Side-chain changes in an antibody Fv against the UPF0434 protein GX714_00195

The target was GX714_00195, a bacterial protein of the UPF0434 family, and the binder was an antibody Fv.

Target sequence: MLNEELLAILACPACKSKVELVADRWLVCQNAECRRKYPIRDEIPIMLVEEGTKYIDVSPEDIAGMEP

Starting heavy and light chains: VH: EVQLLESGGGLVQPGGSLRLSCAASGFTFSSHIMSWVRQAPGKGLEWVSSISIDGSSTYYADSVKGRFTISRDNSKNTLYLQMNSLRAEDTAVYYCAREEKFVADGPAEDPVWGQGTTVTVSS VL: QAVLTQPASLSASPGASASLTCTLRSGISVNMNMIYWYQQKPGSPPQYLLRYFSDYMKQQGSGVPSRFSGSKDASANAGILLISGLQSEDEADYYCMIEDNKADVFGGGTKLTVL

Predicted complex (target, then binder):
């Protein structure tokens, strides 16, 4: 279940920085040097480093339109 | 089996330096945030420092900022703590710790702690 | 004011239950924090027990018996570790922890005596 209380405690598994919910489908690391983004699939956040690494080079603007 | 083995503790005079190491095995070291936690004799647990998976972000307790430096070498599966300007209050057992990992479709990975290495700062 | 407050000691009989509290200071809500619990026996490193955010988001450590469980008392702003069916090997120090702005913060620990 993804709600405001859960979002408040989620941290990037690579760097511990906060993540931001984007387009209800992505968790975007707020550390500009990390740049990882984590898809939410079937309401489950896929917060794995290797998954987030796939999207390092996708801008936050472009990730919003991508299918997770 | 996940293992964390600390080394490098010893007796050192105030103002001295020491470098701790933690050898990791049994997991993908480069995918985990790592930490140092210490415990003074007869006292509770105190977090010291944490480091991101690639070492680009480091975090420190106020009590050690400017004196201690956490680092890692992912090619050697090793975590380090460089301790400078040591004080009597730094006397403790120092534990290497692997932070937990959230896994959506499988068992979460537990936090794991090593056996500790003892640092004594004394004249 | 300490971020996390634990009673220094607690005693309970074998076979009974012990309820260990971890109270967050004013301004930090227990409802917004994952509460981690560790056990430490003399001469040994701490061992992870469990973490609890809610009944829908919690995790038991590998090999940790189900008689250890976590909960929260929102009216007291506290995390709770419940140990039921107490055994002599449960005599230990127990620490709670939260992550507060990238730092890990430990409580002072509770010494549980089983007698």
């Amino acid at each position: 279940m993804l709600n405001e209380e859960l979002l408040a405690i989620l941290a990037c598994p690579a760097c511990k920085s906060k993540v931001e919910l984007v387009a209800d489908r992505w968790l975007v690391c707020q550390n500009a040097e990390c740049r990882r983004k984590y898809p939410i699939r079937d309401e489950i956040p896929i917060m794995l480093v290797e998954e987030g690494t796939k999207y390092i080079d996708v801008s936050p603007e472009d990730i919003a339109g991508m299918e997770p | 089996e996940v293992q964390l083995l600390e080394s490098g503790g010893g007796l050192v005079q105030p103002g001295g330096s020491l470098r701790l190491s933690c050898a990791a095995s049994g997991f993908t070291f480069s995918s985990h945030i790592m930490s140092w936690v210490r415990q003074a004799p007869g006292k509770g647990l105190e977090w010291v420092s944490s480091i991101s998976i690639d070492g680009s972000s480091t975090y420190y307790a106020d009590s050690v900022k400017g004196r201690f430096t956490i680092s890692r070498d992912n090619s050697k599966n090793t975590l380090y703590l460089q301790m400078n300007s040591l004080r009597a209050e730094d006397t403790a057992v120092y534990y290497c710790a692997r932070e937990e990992k959230f896994v959506a479709d499988g068992p979460a990975e537990d936090p794991v702690w090593g056996q500790g290495t003892t640092v004594t700062v004394s004249s | 004011q300490a971020v996390l407050t634990q009673p220094a000691s607690l005693s309970a009989s074998p076979g009974a239950s012990a309820s260990l509290t971890c109270t967050l200071r004013s301004g930090i809500s227990v409802n917004m924090n994952m509460i981690y619990w560790y056990q430490q026996k003399p001469g040994s490193p701490p061992q992870y027990l469990l973490r609890y955010f809610s009944d829908y988001m919690k995790q038991q450590g590998s090999g940790v018996p189900s008689r250890f469980s976590g909960s929260k008392d929102a009216s007291a702003n506290a995390g709770i570790l419940l140990i039921s069916g107490l055994q002599s090997e449960d005599e230990a120090d127990y620490y709670c922890m939260i992550e507060d702005n990238k730092a890990d913060v430990f409580g002072g620990g509770t010494k549980l005596t089983v007698l």

The site on the target comprised a helical stretch from E4 to I9, a loop from L10 to K18, and a largely hydrophobic segment from I44 to V49. Residues are numbered sequentially along each chain, and binder residues are always labelled heavy or light. All structures and outcomes described here were computed predictions, plausible but untested by experiment. Each round began from the parent sequence, meaning the best design up to that point.

Round 1 tested heavy Y59Q. In CDR-H2, the tyrosine lay against target K16 and hydrogen-bonded to the backbone of target C15. The prediction was that the mutation would weaken binding, and it was dropped. The glutamine could not be placed reliably, but a flexible amide was probably a poor substitute for a broad ring beside the lysine.

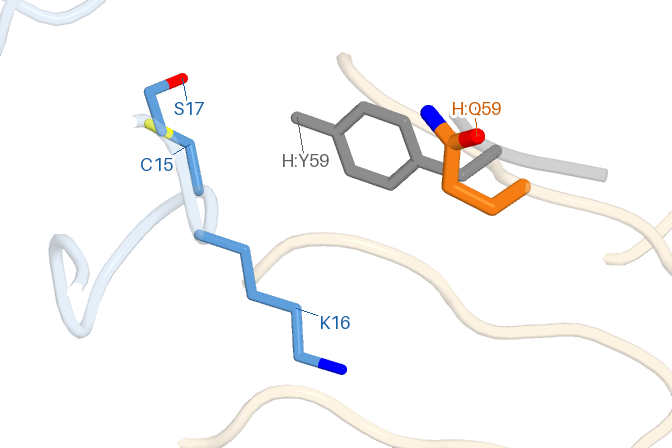
Heavy Y59Q beside target C15, K16 and S17, with the old side chain gray, the new one orange and target residues blue. Throughout, dashed lines are the polar contacts of just the one model drawn; the discussion ignores those that don't recur across predictions.

Round 2 made heavy S52T, at a CDR-H2 serine that touched target C15. The mutation was classed as neutral for predicted affinity and was not kept. Threonine still touched C15. Elsewhere, hydrogen bonds from heavy S57 and Y59 were lost, while heavy S31 reached target V49 and E50 and heavy F102 reached target L6, so gains and losses may have cancelled.

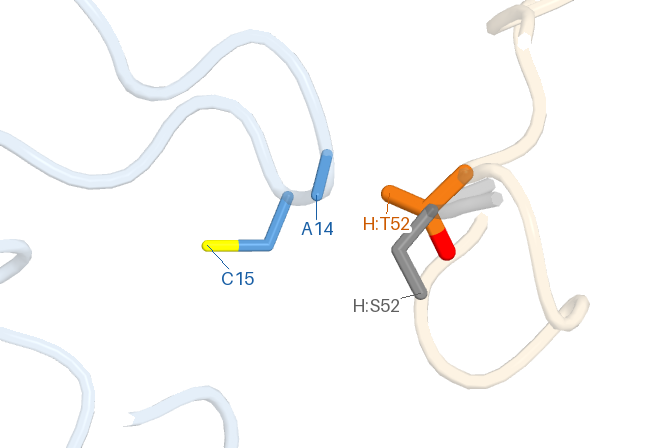
Heavy S52T with target A14 and C15.

Round 3 introduced heavy G106Y in CDR-H3, where the glycine had no lasting contact with the target. With tyrosine in place, predicted binding rose, and the variant became the parent sequence. The ring lay against target I44 and I46, probably covering hydrophobic surface that glycine, lacking a side chain, had left exposed.

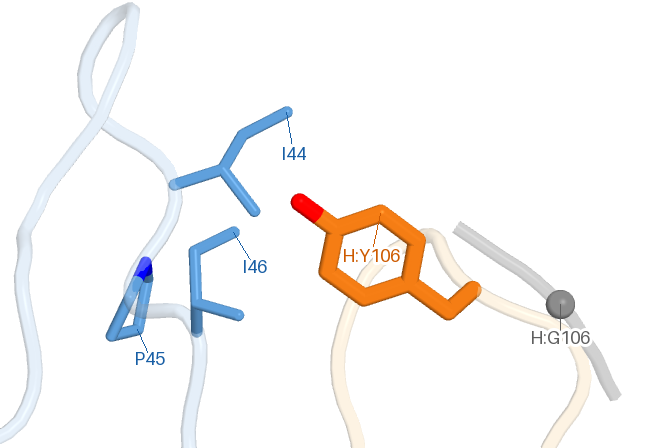
Heavy G106Y with target I44, P45 and I46.

Round 4 combined heavy I53F and heavy F102W. The isoleucine touched target A14 and V49 and shared a backbone hydrogen bond with A14, while the phenylalanine rested on target L10 and M47. The pair lowered predicted affinity sharply and was discarded. Neither new residue had a dependable modelled position. Both were larger than those they replaced, so crowding was plausible, though neither could be blamed alone.

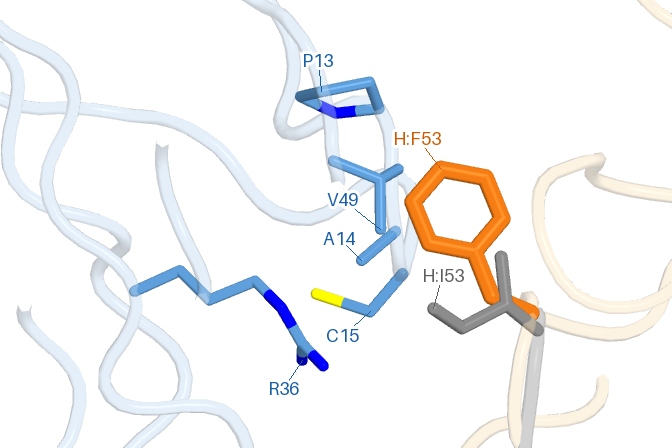
Heavy I53F, laid onto the earlier design's pose, with target P13, A14, C15, R36 and V49.

Round 5 paired heavy I53L with light F53L. Heavy I53 sat against target A14 and V49, and light F53, in CDR-L2, covered E5, L6 and I9 of the target helix. Relative to the parent sequence, the pair was predicted to be highly detrimental to binding, and it was dropped. The placement of both leucines was uncertain. Altered branching on the heavy chain or loss of the ring on the light chain could have spoiled the fit, even with hydrophobic character preserved.

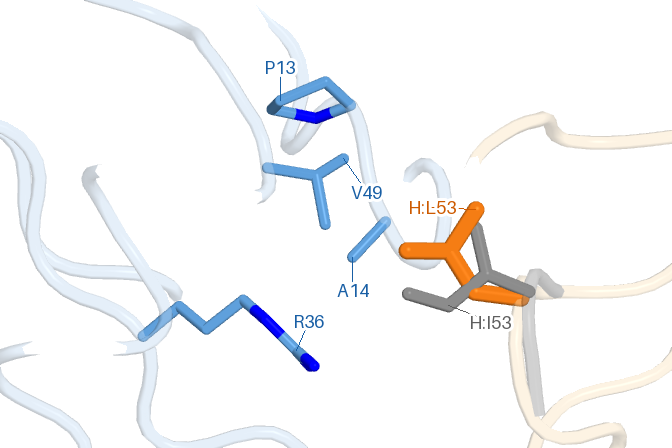
Heavy I53L with target P13, A14, R36 and V49.

Round 6 tested light M32N, at a CDR-L1 methionine that leaned on target E5. The computed effect was negligible, and the parent sequence stood. Asparagine only grazed target E5 and I9, suggesting that the methionine's contact had contributed little.

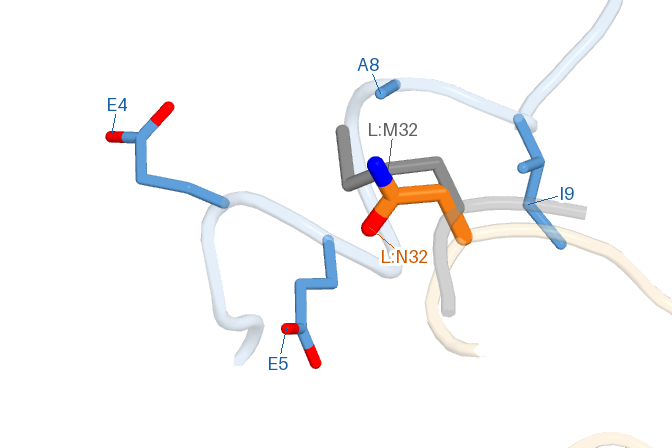
Light M32N with target E4, E5, A8 and I9.

Round 7 made heavy S52D, again at the serine against target C15. On this prediction, binding would be much weaker, so serine stayed. No reliable geometry emerged for the aspartate. Since threonine had been tolerated, the likelier difficulty was charge, as a carboxylate is costly to remove from water without a compensating partner.

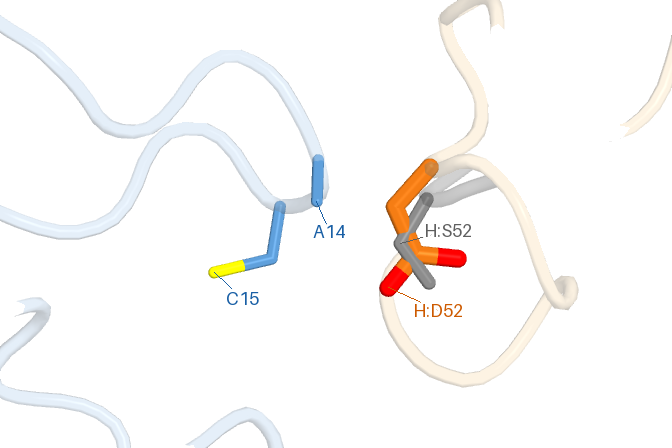
Heavy S52D with target A14 and C15.

Round 8 combined heavy F102M and light F53R, replacing the ring on target L10 and M47 and the ring on target E5, L6 and I9. The pair was classed as strongly reducing predicted affinity and was rejected. Neither side chain could be located with confidence. Lost aromatic packing, or a charge beside the helix's hydrophobic residues, might have been responsible.

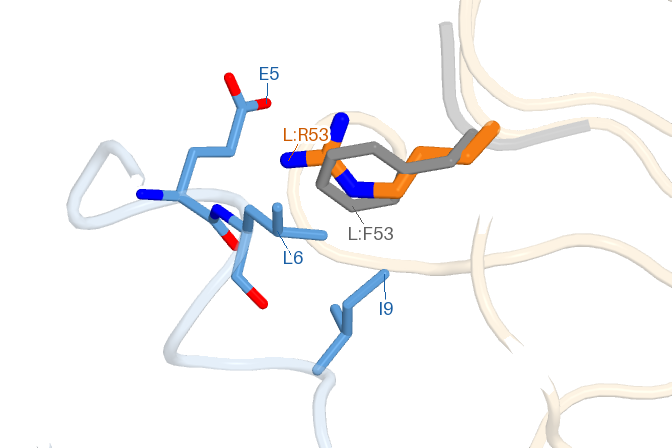
Light F53R with target E5, L6 and I9.

Round 9 tested heavy Y59F, removing the hydroxyl from the tyrosine that bonded to the target C15 backbone and lay against K16. With phenylalanine in place, predicted binding stayed about level, and tyrosine was retained. The ring still met target K16, although the hydrogen bond disappeared, as did the contact of heavy I33 with C15 and the salt bridge from light D104 to K16. Taken with the glutamine result, this suggested that the ring mattered more than its hydroxyl.

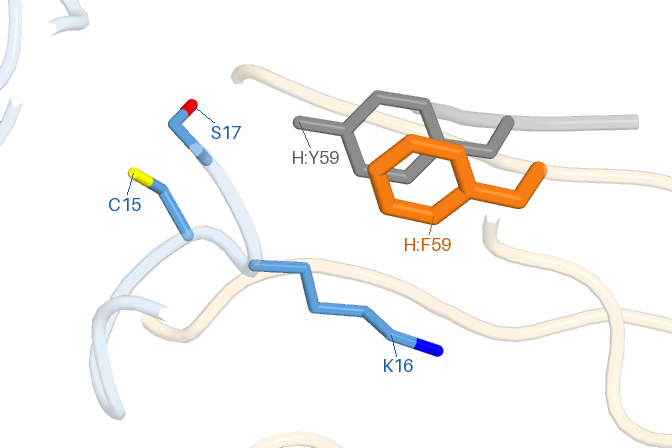
Heavy Y59F with target C15, K16 and S17.

Round 10 joined heavy A104I and heavy D105L in CDR-H3. The alanine only brushed target I44 and P45, and the aspartate rested on I44. The mutations left predicted affinity essentially unchanged and were not kept. Isoleucine merely skimmed target P45, M47 and L48, while leucine stayed on I44, so the added hydrophobic bulk apparently found little new packing.

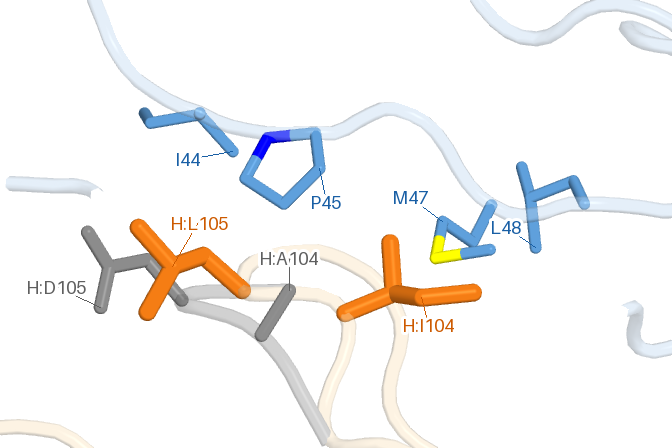
Heavy A104I and D105L with target I44, P45, M47 and L48.

Round 11 made heavy D105Y alone, at the same aspartate on target I44. Compared with the parent sequence, it was expected to be neutral for binding, and aspartate remained. Tyrosine also lay on I44. Acidic, aliphatic and aromatic residues had now made the same contact, which implied a permissive position.

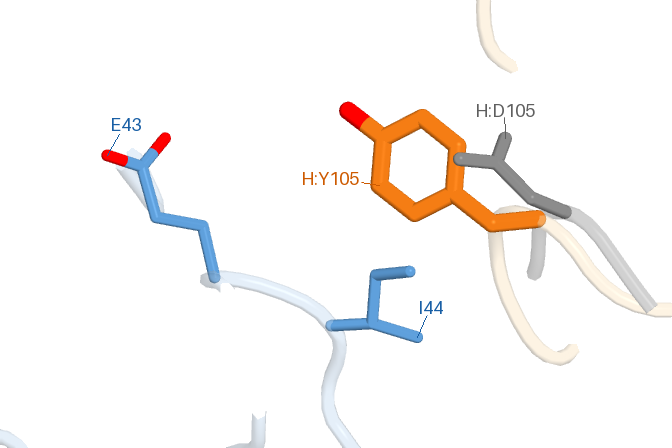
Heavy D105Y with target E43 and I44.

Round 12 introduced heavy A104P, at the alanine that scarcely reached target I44 and P45. The predicted effect on binding was favorable, and proline entered the parent sequence. It nestled against target L6, L10 and P45, and neighbouring heavy V103 gained contact with target M47, although heavy F102, light M34 and light F53 lost some packing. Proline's compact ring may have fitted where isoleucine had not, and its restricted backbone may have steadied the loop.

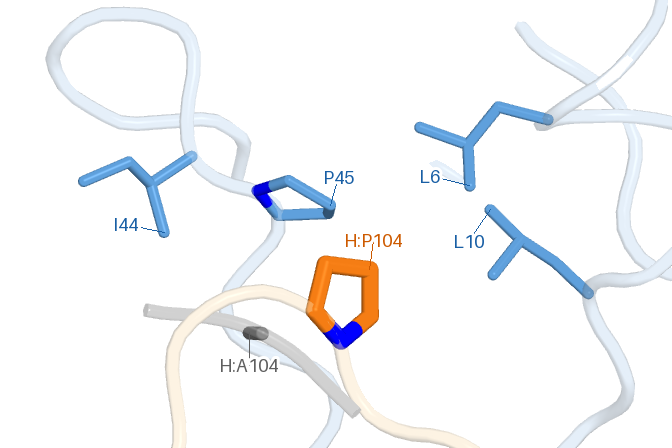
Heavy A104P with target L6, L10, I44 and P45.

Round 13 combined heavy S50E in CDR-H2 with light K102Q in CDR-L3. Both original residues hydrogen-bonded to target K16, the light-chain lysine through its backbone. The prediction was for much weaker binding, and the pair was dropped. Glutamate formed a salt bridge with K16, but glutamine lacked the backbone bond, and heavy Y59 and E99 no longer packed against K16. The new charge pair apparently could not make up for disturbing the existing arrangement.

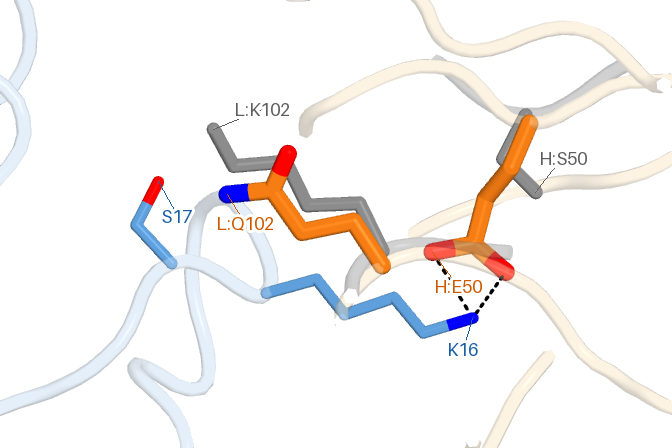
Light K102Q and heavy S50E with target K16 and S17.

Round 14 paired heavy I33F with light K102L. The CDR-H1 isoleucine lay along target P13 through K16, and the lysine supplied its backbone bond to K16. The pair was classed as greatly reducing computed affinity and was discarded. Phenylalanine touched only target C15 and K16, and leucine lost the backbone bond. Target K16 gained a salt bridge to light E99 but lost its bond to heavy S50 and its packing with heavy Y59. Either mutation could have unsettled the fit around this loop.

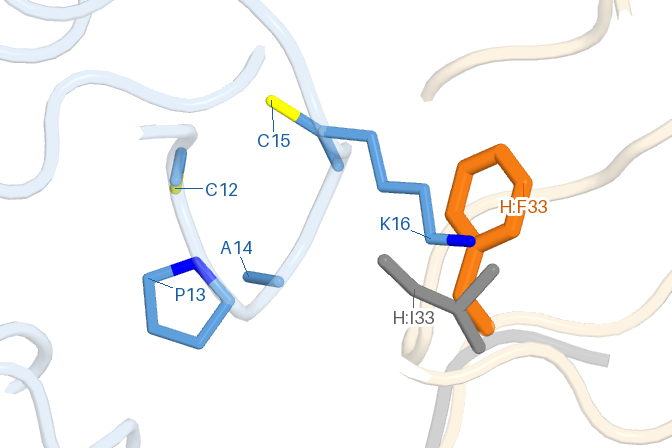
Heavy I33F with target C12, P13, A14, C15 and K16.

Round 15 combined heavy K101I and light K102T. The heavy-chain lysine, in CDR-H3, lay against target K16 with the positive charges close together, and the light-chain lysine bonded to K16 through its backbone. With both mutations in place, predicted binding rose, and both joined the parent sequence. Isoleucine settled on target A11 and P13, while threonine kept the backbone bond and also packed against K16. Heavy Y59 gained a hydrogen bond to target S17. Relief of repulsion and added packing were plausible causes, but the mutations' separate shares were unknown.

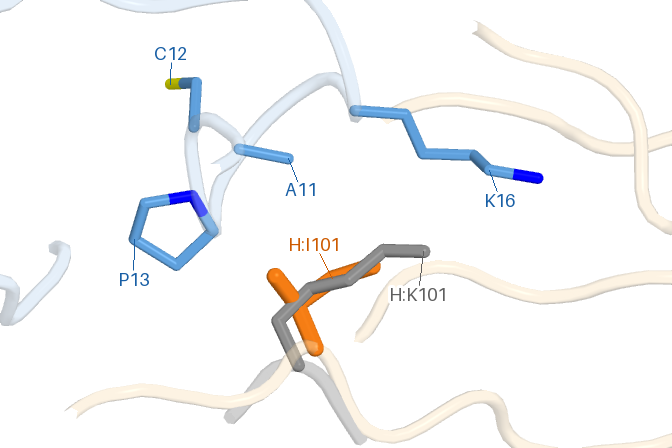
Heavy K101I with target A11, C12, P13 and K16.

Round 16 made light M32R and light M57I. The first methionine touched target E5 and A8, and the second, in CDR-L2, touched target L6. Together the mutations raised predicted affinity and were carried forward. Arginine rested on A8 and isoleucine only brushed L6, while heavy F102 gained contact with target L10 and heavy P104 with target M47. A positive charge might have suited the acidic target E4 and E5, but no salt bridge appeared, and the local contacts did not explain the gain.

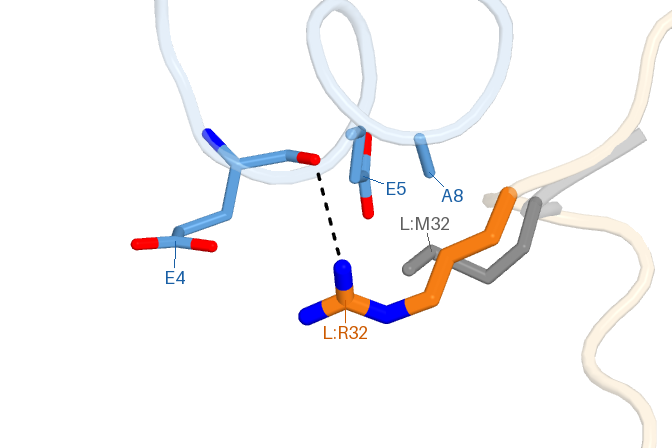
Light M32R with target E4, E5 and A8.

The best design thus carried heavy K101I, A104P and G106Y with light M32R, M57I and K102T. It was predicted to bind far better than the starting design, and its interface was modelled with confidence.

Final heavy and light chains: VH: EVQLLESGGGLVQPGGSLRLSCAASGFTFSSHIMSWVRQAPGKGLEWVSSISIDGSSTYYADSVKGRFTISRDNSKNTLYLQMNSLRAEDTAVYYCAREEIFVPDYPAEDPVWGQGTTVTVSS VL: QAVLTQPASLSASPGASASLTCTLRSGISVNRNMIYWYQQKPGSPPQYLLRYFSDYIKQQGSGVPSRFSGSKDASANAGILLISGLQSEDEADYYCMIEDNTADVFGGGTKLTVL

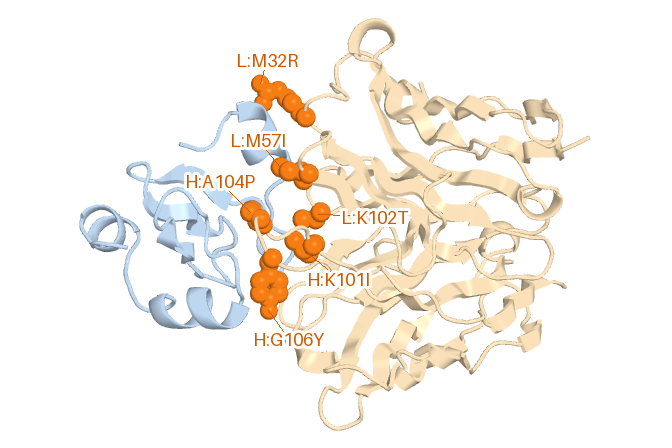
The final complex, with the target pale blue, the binder pale orange and side chains that differ from the start as orange spheres.

Overall, the predictions favored a binder that enclosed target K16, with salt bridges from heavy E99 and light D104, hydrogen bonds from heavy S50 and the backbone of light T102, and an aromatic ring at heavy 59. Along the same target loop, they favored a small, uncharged residue at heavy 52 and isoleucines at heavy 33, 53 and 101. The target's hydrophobic surface was best served by CDR-H3, with heavy F102 on I9 and L10, proline at heavy 104 on L10, P45 and M47, and tyrosine at heavy 106, which lay on L48 in the final complex. Light F53 covered the target helix, while heavy 105 and light 32 tolerated varied side chains.

The predictions argued against losing the ring at heavy 59 or placing an acid at heavy 52. On the less direct evidence of paired mutations, they also disfavored replacing heavy I33, I53 or F102 or light F53, putting an acid at heavy 50, leaving a positive charge at heavy 101, or giving up the backbone bond from light 102 to target K16.